# Nanobody side chains at a strand-and-loop site of a Gemella pentapeptide repeat protein

A protein surface that mixes aromatic rings, exposed backbone and charges of both signs poses an awkward chemical problem. A binder must cover the nonpolar parts while replacing the water it strips from the polar ones. Here a 121-residue nanobody faces such a site on a pentapeptide repeat protein from Gemella, whose sequence below may represent a single domain. All structures and all changes in binding come from computation, not experiment.

Target: MRRANLQYANIKGAKLYAAVLEGANLKNIIFDNKTEYYKLYCPEQGAFIAYKKGLNNRIIKLLIPSDSKRVSSTRNCCRCDKAKVLEIKNFEGTIFYDEAWSTVAEDFCYKLGEWIYAGNFNEDRWYDSTGGIHFWMTEEEAKNIKNKRCRR

Starting nanobody: QVQLQESGGGLVQPGGSLRLSCAASGRTFRFAGVSWFRQAPGKEREFVATASLYTDYAFYADSVQGRFTVSRDNAKNTVYLQMNSLKPEDTAVYYCAINRSTPSGRDEQYWGQGTQVTVSS

In silico complex, binder last:
């Protein structure tokens, strides 16, 4: 459905998981509270805790502050323009680390207690592989990332 | 560069209490959290408890949950393991440990030399 014209389409109750809406015309689309994955997967407002996985199976706990831009497409992976690293641990939660390296960007390191910024954040939510700090809403989702469309 | 020293072990009767200390020294000591492990004779080293030094997160092995508590004294650069209601199966050498990343991307794991805890009637 990339670049499809969905203007005035009725998607009430549709299950959009993994649907490709990049470049689609969604003007005046008809949806409801049963339309899955059309609303943001993360909170639209406020601050919240999020997670991602770093190299060597390190789980990174992030604060997404209330003024952080945030989006999600049709999957559980989300993106934001800034976050703070709160905690880095192994999968079992028995060891803490001061750093975790990105699994995607070889030169990027998450450092405990530091703020991270994505200056190239893309606000178009329907692009999955684009600028932003990628995150998941739960530790379990972050541990099980096999979705290669999500980045960094 | 970083040295860890456990102390506070000893002989106690079942039901007794001990408080172990883990003191860090050396050049700029920066760590995310401290983990406690123990090893009884003839057994593999096992996880006991951990605490973050940046959040209120703490996690305990099932065998010690509700009896052991980790705390810290930032002024003394020391982490404590308070052990209450001790049982003979708690008899072991107790170690504290930290992990740090190096510039080469490898982990460095630092262990103390251990302190003996013996619970015997």
């Amino acid at each position: 459905m990339r670049r499809a014209n969905l203007q005035y389409a009725n998607i009430k109750g549709a299950k959009l998981y993994a649907a490709v809406l990049e470049g689609a015309n969604l003007k005046n689309i008809i949806f409801d509270n049963k339309t899955e994955y059309y609303k943001l997967y993360c909170p639209e407002q406020g601050a919240f805790i999020a997670y991602k996985k770093g190299l060597n199976n390190r789980i990174i706990k992030l604060l997404i502050p209330s003024d952080s831009k945030r989006v999600s497409s049709t999957r559980n992976c989300c993106r934001c323009d800034k976050a703070k690293v709160l905690e880095i641990k192994n999968f079992e939660g028995t060891i803490f680390y001061d750093e975790a390296w990105s699994t995607v960007a070889e030169d990027f390191c998450y450092k405990l207690g530091e703020w991270i910024y994505a200056g190239n954040f893309n606000e178009d939510r329907w692009y999955d592989s684009t600028g932003g700090i990628h995150f998941w809403m739960t530790e379990e989702e972050a541990k099980n990332i096999k979705n290669k469309r999500c980045r960094r | 560069q970083v040295q860890l020293q456990e102390s506070g072990g000893g002989l106690v009767q079942p039901g007794g209490s001990l408080r172990l200390s883990c003191a860090a020294s050396g050049r700029t000591f920066r760590f995310a959290g401290v983990s406690w492990f123990r090893q009884a004779p003839g057994k593999e080293r096992e996880f006991v408890a951990t605490a973050s030094l940046y959040t209120d997160y703490a996690f305990y092995a099932d065998s010690v949950q509700g009896r052991f508590t980790v705390s810290r004294d930032n002024a003394k650069n020391t982490v404590y393991l308070q052990m209450n209601s001790l049982k003979p199966e708690d008899t072991a050498v107790y170690y504290c440990a930290i992990n740090r990343s190096t510039p080469s991307g490898r982990d460095e794991q630092y262990w103390g030399q251990g302190t003996q805890v013996t619970v015997s009637s």

Numbering is sequential along each chain rather than by an antibody scheme. Replacements are always in the nanobody, and each candidate is built from, and compared with, the running best, initially the starting design.

## The Phe96 face and its surroundings

The first candidate carries Tyr54Lys in CDR2, where the tyrosine rests on target Leu112. Predicted binding is sharply reduced, and no reliable pose emerges. A charged amine is probably a poor neighbor for this nonpolar spot.

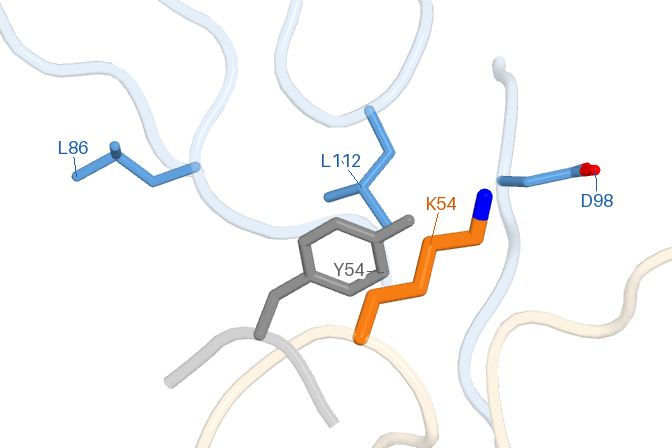
Tyr54Lys near target Leu86, Asp98 and Leu112, with the old side chain gray, the new one orange and target residues blue. Throughout, dashed lines are the polar contacts of just the one model drawn; the text goes by what most predictions agree on, which may be fewer bonds.

Ala32Asn alters a CDR1 residue tucked against target Phe96 and Tyr97. The modelled interaction gets weaker and the binding geometry becomes uncertain. The space beside these rings may be too tight for a larger, polar group.

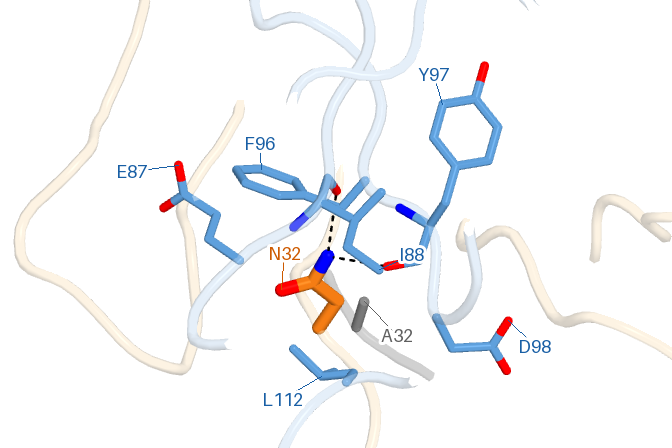
Ala32Asn with target Phe96, Tyr97 and Asp98.

In CDR2, Phe59Lys removes a ring that lies against target Thr94. Predicted binding is improved, making this the running best. Lys59 hydrogen-bonds to the backbone of target Glu92, suggesting that this loop is better served by a flexible donor than by an aromatic cover.

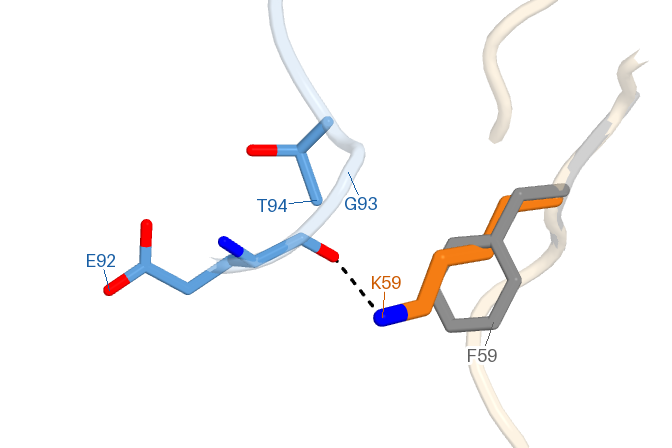
Phe59Lys beside target Glu92, Gly93 and Thr94.

Ser52Gln and Asp107Gln come together. Ser52, in CDR2, touches target Phe96, while Asp107, in CDR3, forms a salt bridge with target Arg58. The pair is predicted to destabilize the complex severely, leaving no dependable pose. Crowding at the ring, loss of the charge pair, or both could be responsible.

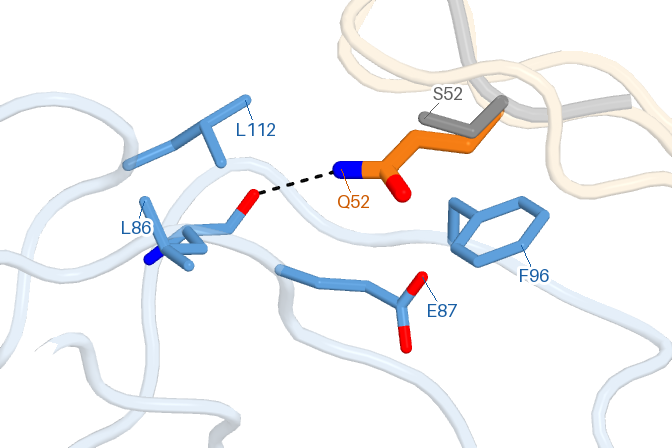
Ser52Gln near target Glu87, Phe96 and Leu112.

Another candidate combines Tyr57Arg with Ser101Asn. Tyr57, in CDR2, hydrogen-bonds to the backbone of target Gly93 and lies against Phe96; Ser101, in CDR3, hydrogen-bonds to target Asp98 and touches Glu99. The modelled interaction gets much weaker. With the nanobody's placement unresolved, neither replacement can be singled out.

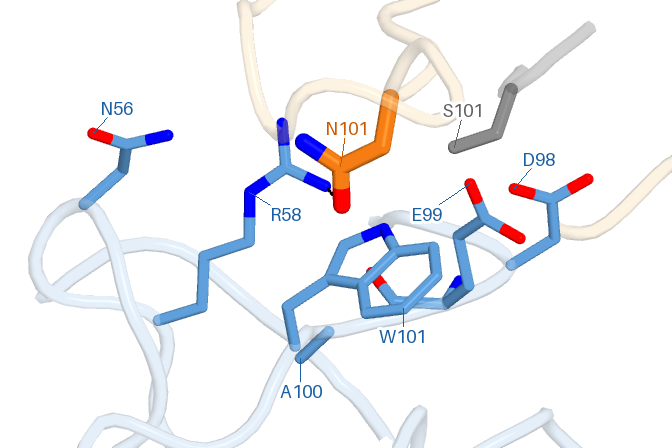
Ser101Asn among target Arg58, Asp98 and Glu99.

## The charged residues Arg58 and Glu87

Asp107Pro replaces the nanobody's salt-bridge partner for target Arg58. Predicted binding is greatly reduced, with no credible pose. Proline lacks the carboxylate and also constrains the backbone, and either effect could unsettle CDR3.

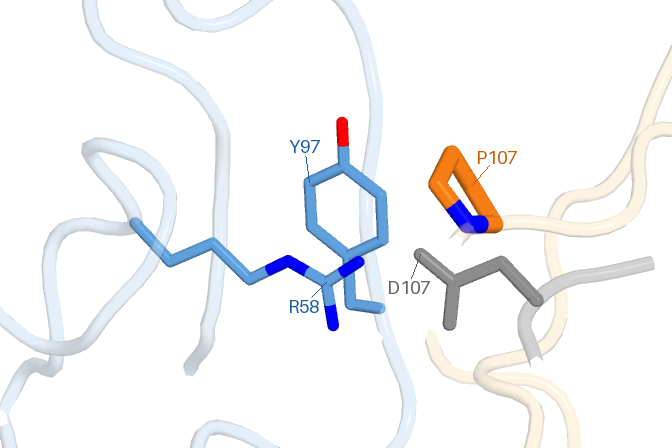
Asp107Pro beside target Arg58 and Tyr97.

Tyr57Arg now appears alone, at the position contacting target Gly93 and Phe96. Predicted binding is essentially unchanged, and the running best keeps tyrosine. Arg57 forms a salt bridge with target Glu87 but approaches the like charges of Lys61 and Lys89. The nanobody also loses Thr55's hydrogen bond to Glu87 and Asp107's salt bridge, so gains and losses plausibly cancel.

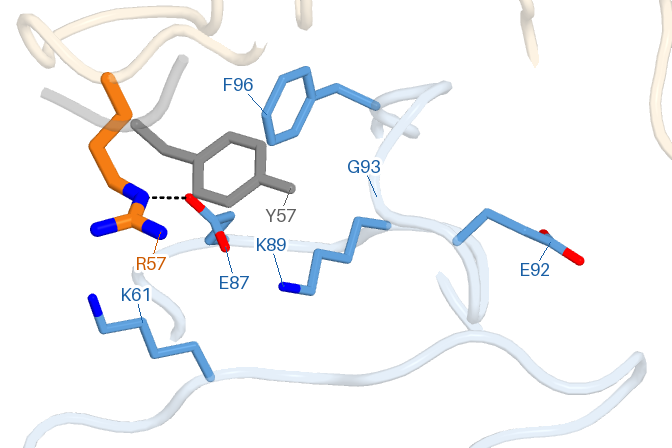
Tyr57Arg among target Lys61, Glu87, Lys89 and Phe96.

Thr55Val swaps a hydroxyl for a methyl at a CDR2 residue that hydrogen-bonds to target Glu87. This is predicted to destabilize the complex strongly, and no trustworthy arrangement is found. Since the side chains are similar in shape, the likely cost is covering a carboxylate without offering it a polar partner.

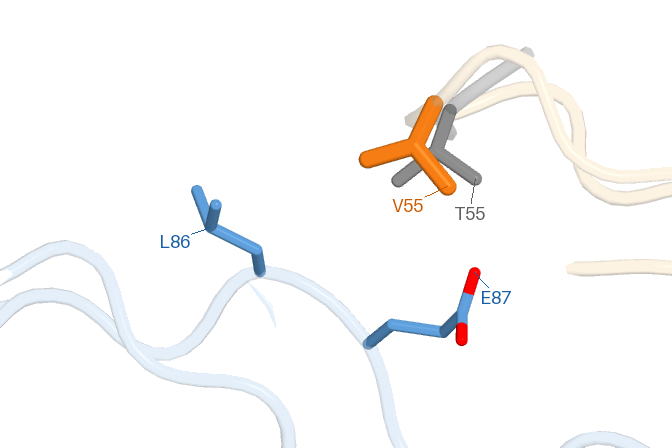
Thr55Val, laid onto the earlier design's pose, with target Leu86 and Glu87.

## CDR3 and the neighboring loops

Asn99Pro, Ser101Asn and Ser104Arg all fall in CDR3. Asn99 lies against target Ile95 and Tyr97, Ser101 meets Asp98 and Glu99, and Ser104 has no lasting contact. The modelled interaction gets stronger, and all three enter the running best.

Pro99 and Asn101 keep their predecessors' partners. Arg104 reaches target Leu55, and the backbones of nanobody residues 104 and 105 gain hydrogen bonds to target Asn56 and, from Gly105, Arg58, although Tyr57 loses its bond to Gly93. A better-seated loop may explain the gain, but the credit cannot be divided.

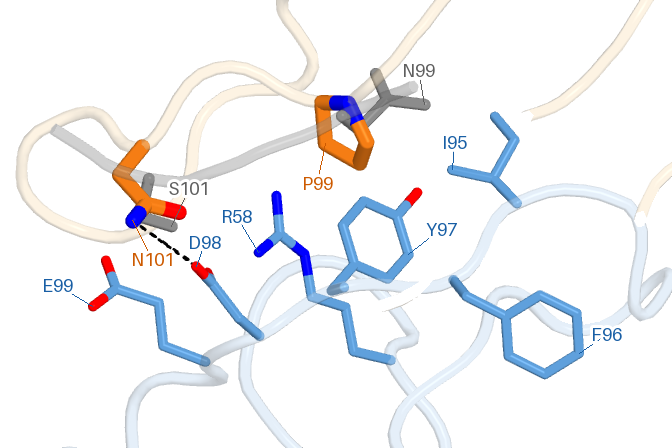
Asn99Pro and Ser101Asn along target Ile95, Tyr97, Asp98 and Glu99.

Gly33Pro, Tyr54Gly and Asn101Tyr span the three CDRs. Gly33 grazes target Phe96, Tyr54 covers Leu112, and Asn101 hydrogen-bonds to Asp98. Predicted binding is much reduced, and the complex cannot be modelled with assurance. Altered backbone freedom, lost packing and added bulk are all possible causes.

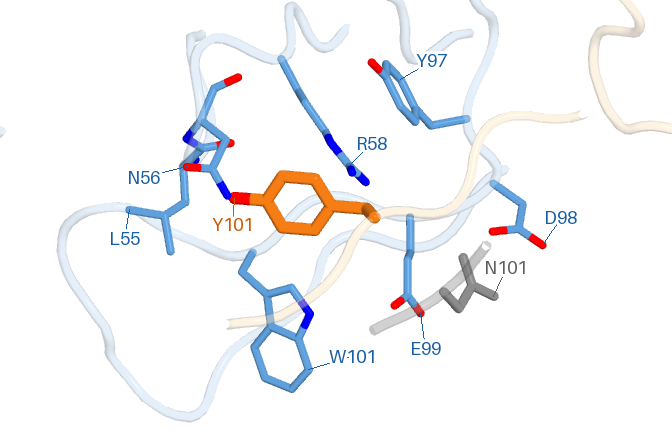
Asn101Tyr, laid onto the earlier design's pose, near target Asp98, Glu99 and Trp101.

Ser35Ala, Lys59His and Asp107Thr each alter a polar contact: Ser35 of CDR1 bonds to the backbone of target Thr94, Lys59 to that of Glu92, and Asp107 pairs with Arg58. The modelled interaction gets far weaker, without a well-defined pose. Disturbing these anchors together is probably too costly, though their separate shares are unknown.

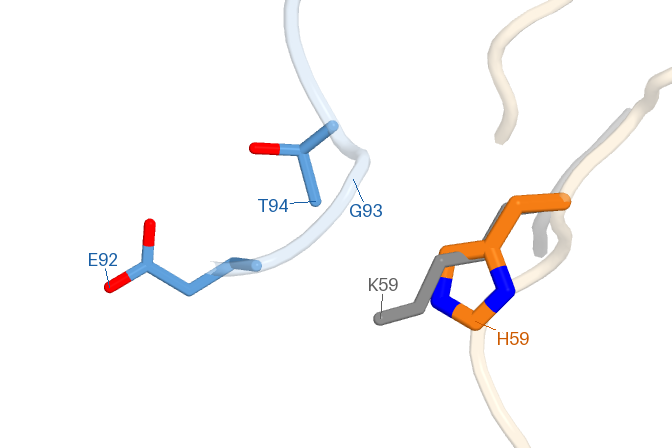
Lys59His beside target Glu92, Gly93 and Thr94.

Thr102Ser, Arg104Ser and Asp107Glu again concern CDR3. Thr102 skims target Glu99 and Trp101, Arg104 engages Leu55 and Asn56, and Asp107 binds Arg58. Together they are predicted to destabilize the complex. Glu107 preserves the salt bridge and adds a hydrogen bond to target Tyr97, but both serines lack stable contacts and Gly105 loses its bond to Arg58. Release of the loop tip may outweigh the new bond.

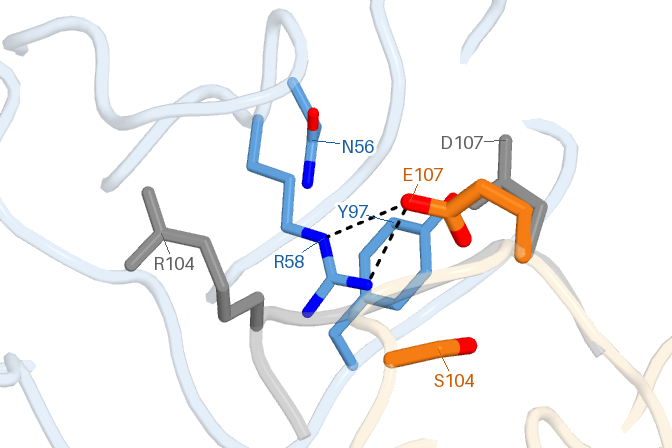
Arg104Ser and Asp107Glu with target Asn56, Arg58 and Tyr97, the old binder laid onto the new pose.

Lys59Phe and Pro99Asn restore starting residues where lysine bonds to target Glu92 and proline sits on Ile95 and Tyr97. Predicted binding is steeply reduced and the pose is indeterminate. The result fits the earlier advantage of Lys59, but does not establish how much Pro99 contributes.

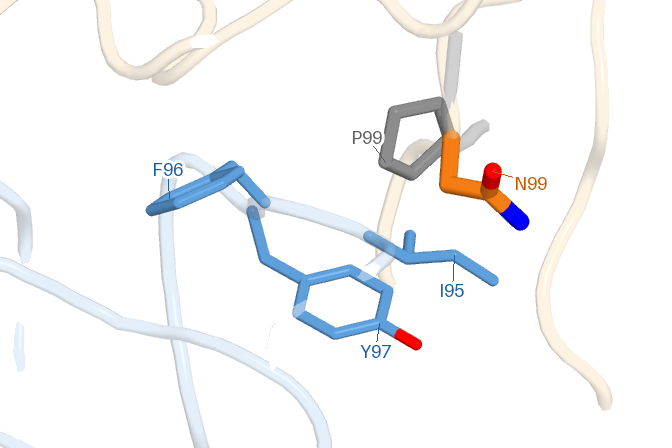
Pro99Asn beside target Ile95, Phe96 and Tyr97.

Gln109Met changes a CDR3 residue that only brushes target Ile95. It is predicted to stabilize the complex and joins the running best. Met109 settles against the isoleucine, and nanobody Tyr57 regains its hydrogen bond to target Gly93. A flexible nonpolar chain likely matches this branched hydrocarbon better than an amide does.

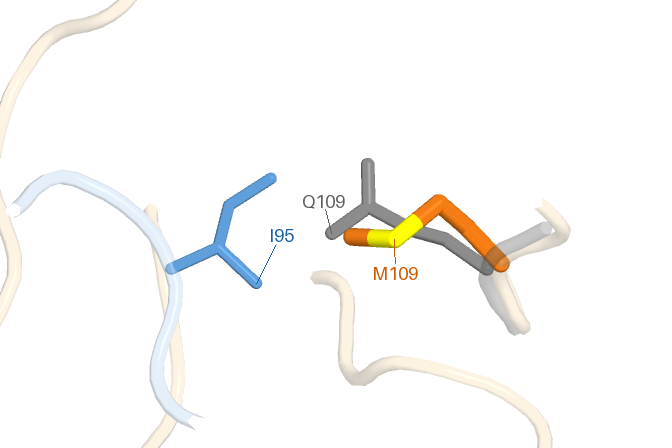
Gln109Met beside target Ile95.

## The margins of the interface

Phe31Leu in CDR1 accompanies Tyr54Ser and Thr102Arg. Phe31 has glancing contact with target Asp98, Tyr54 leans on Leu112, and Thr102 is at the fringe of Glu99 and Trp101. Predicted binding is about the same, and none is retained. Ser54 still touches Leu112 and hydrogen-bonds to the backbone of target Leu86, while Leu31 and Arg102 find no regular partner. CDR3 gains contacts with target Asp98 and Trp101, but backbone bonds from nanobody Ala32, Arg104 and Gly105 lapse. Position 54 apparently need not be aromatic in this combination.

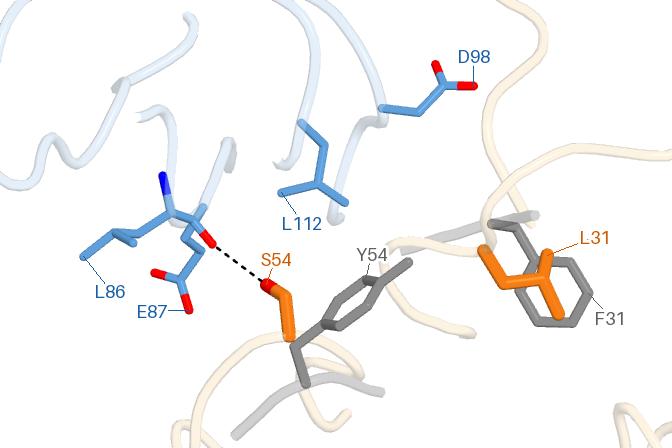
Tyr54Ser and Phe31Leu with target Leu86, Asp98 and Leu112.

Arg106Lys affects a CDR3 residue in marginal contact with target Asn56 and Arg58. The modelled interaction is effectively unchanged, so arginine stays. Lysine keeps the same charge and the same faint contacts, which probably leaves little to distinguish them.

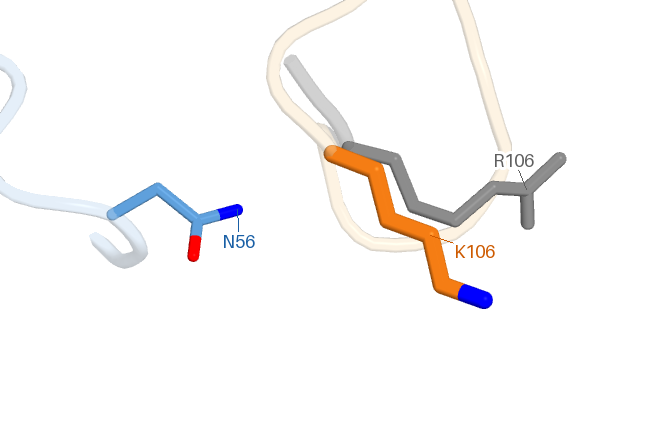
Arg106Lys near target Asn56.

Tyr57Arg is paired with Ala58Thr in CDR2. Tyr57 contacts target Gly93 and Phe96, whereas Ala58 has no persistent partner. Predicted binding is improved, and both are carried forward. Arg57 again bridges to target Glu87 near Lys61 and Lys89, this time with Asp107's salt bridge intact, and Tyr54 extends to target Gly113. Thr58 makes no steady contact. Because Tyr57Arg alone was neutral in an earlier design, the gain could depend on Thr58 or on the replacements adopted since.

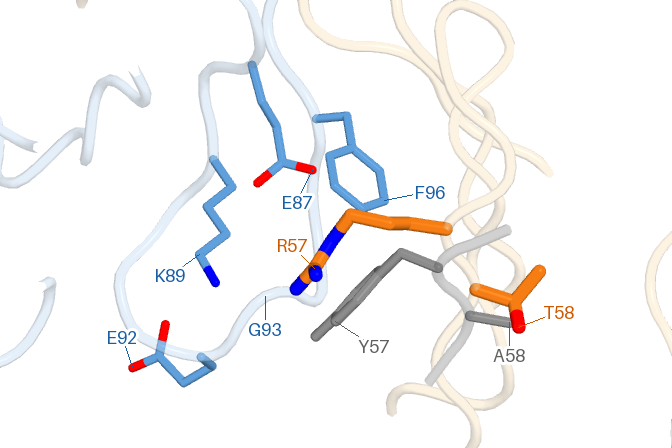
Tyr57Arg and Ala58Thr near target Glu87, Lys89, Gly93 and Phe96.

Ala32Val, Ser52Ala and Arg104Glu form one candidate. Ala32 touches target Phe96, Tyr97 and Asp98, Ser52 touches Phe96, and Arg104 contacts Leu55, Asn56 and Glu106. The modelled interaction gets weaker, and the running best stands. Ala52 stays on Phe96, but Val32 keeps only Asp98, Glu104 hardly reaches Leu55, and Gly105 loses its bond to Arg58. New hydrogen bonds from nanobody Gly33 and Asn101 evidently do not compensate. Extra bulk at 32 and an acid near target Glu106 are plausible, unseparated causes.

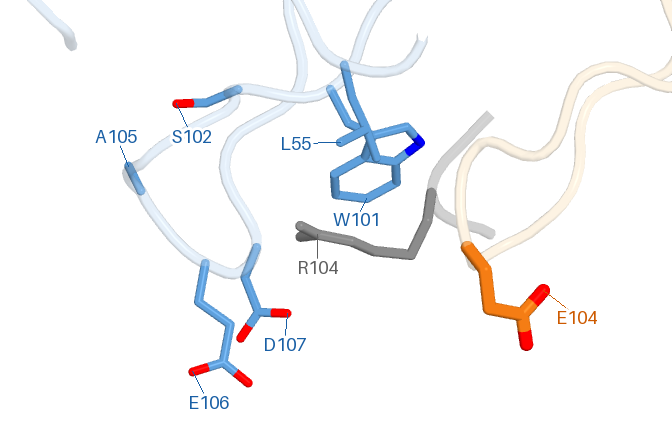
Arg104Glu near target Leu55, Trp101 and Glu106.

## The assembled interface

The best design overall carries Tyr57Arg, Ala58Thr, Phe59Lys, Asn99Pro, Ser101Asn, Ser104Arg and Gln109Met. Its predicted binding is greatly improved over the start, although the modelled interface is only moderately certain.

Final nanobody: QVQLQESGGGLVQPGGSLRLSCAASGRTFRFAGVSWFRQAPGKEREFVATASLYTDRTKYADSVQGRFTVSRDNAKNTVYLQMNSLKPEDTAVYYCAIPRNTPRGRDEMYWGQGTQVTVSS

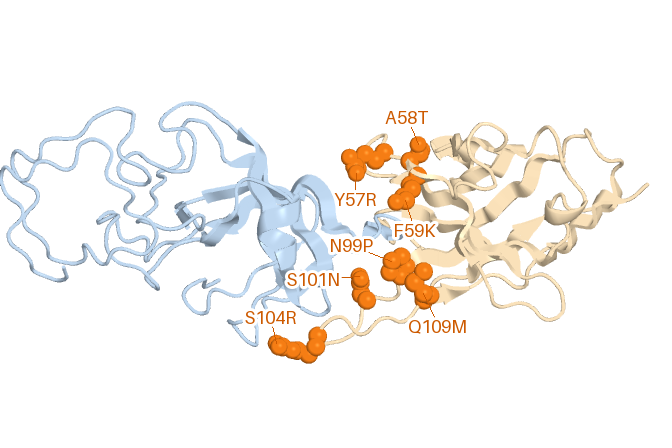
The final complex, with the target pale blue, the nanobody pale orange and side chains that differ from the start as orange spheres.

## What the target asks of a binder

The predictions favor close packing along target Thr94 to Tyr97. Nanobody Phe47, in the framework, and Thr50 cover Thr94, small side chains at 32 and 52 sit against Phe96, and nonpolar Pro99 and Met109 meet Ile95. Around this core, they favor donors for the target backbone: Ser35 and Thr50 at Thr94, and Lys59 at Glu92.

They also favor an acid at nanobody position 107 for target Arg58, and a polar partner for target Glu87, supplied first by Thr55 and finally by Arg57. Arg104 and the Gly105 backbone hold the CDR3 tip against target Leu55, Asn56 and Arg58. Evidence is most direct for Lys59 and Met109, each adopted alone.

The predictions argue against lysine at 54, valine at 55 and larger residues at 32. Every candidate that removes the charge at 107 or the arginine at 104 also has weaker predicted binding, though most carry other replacements too.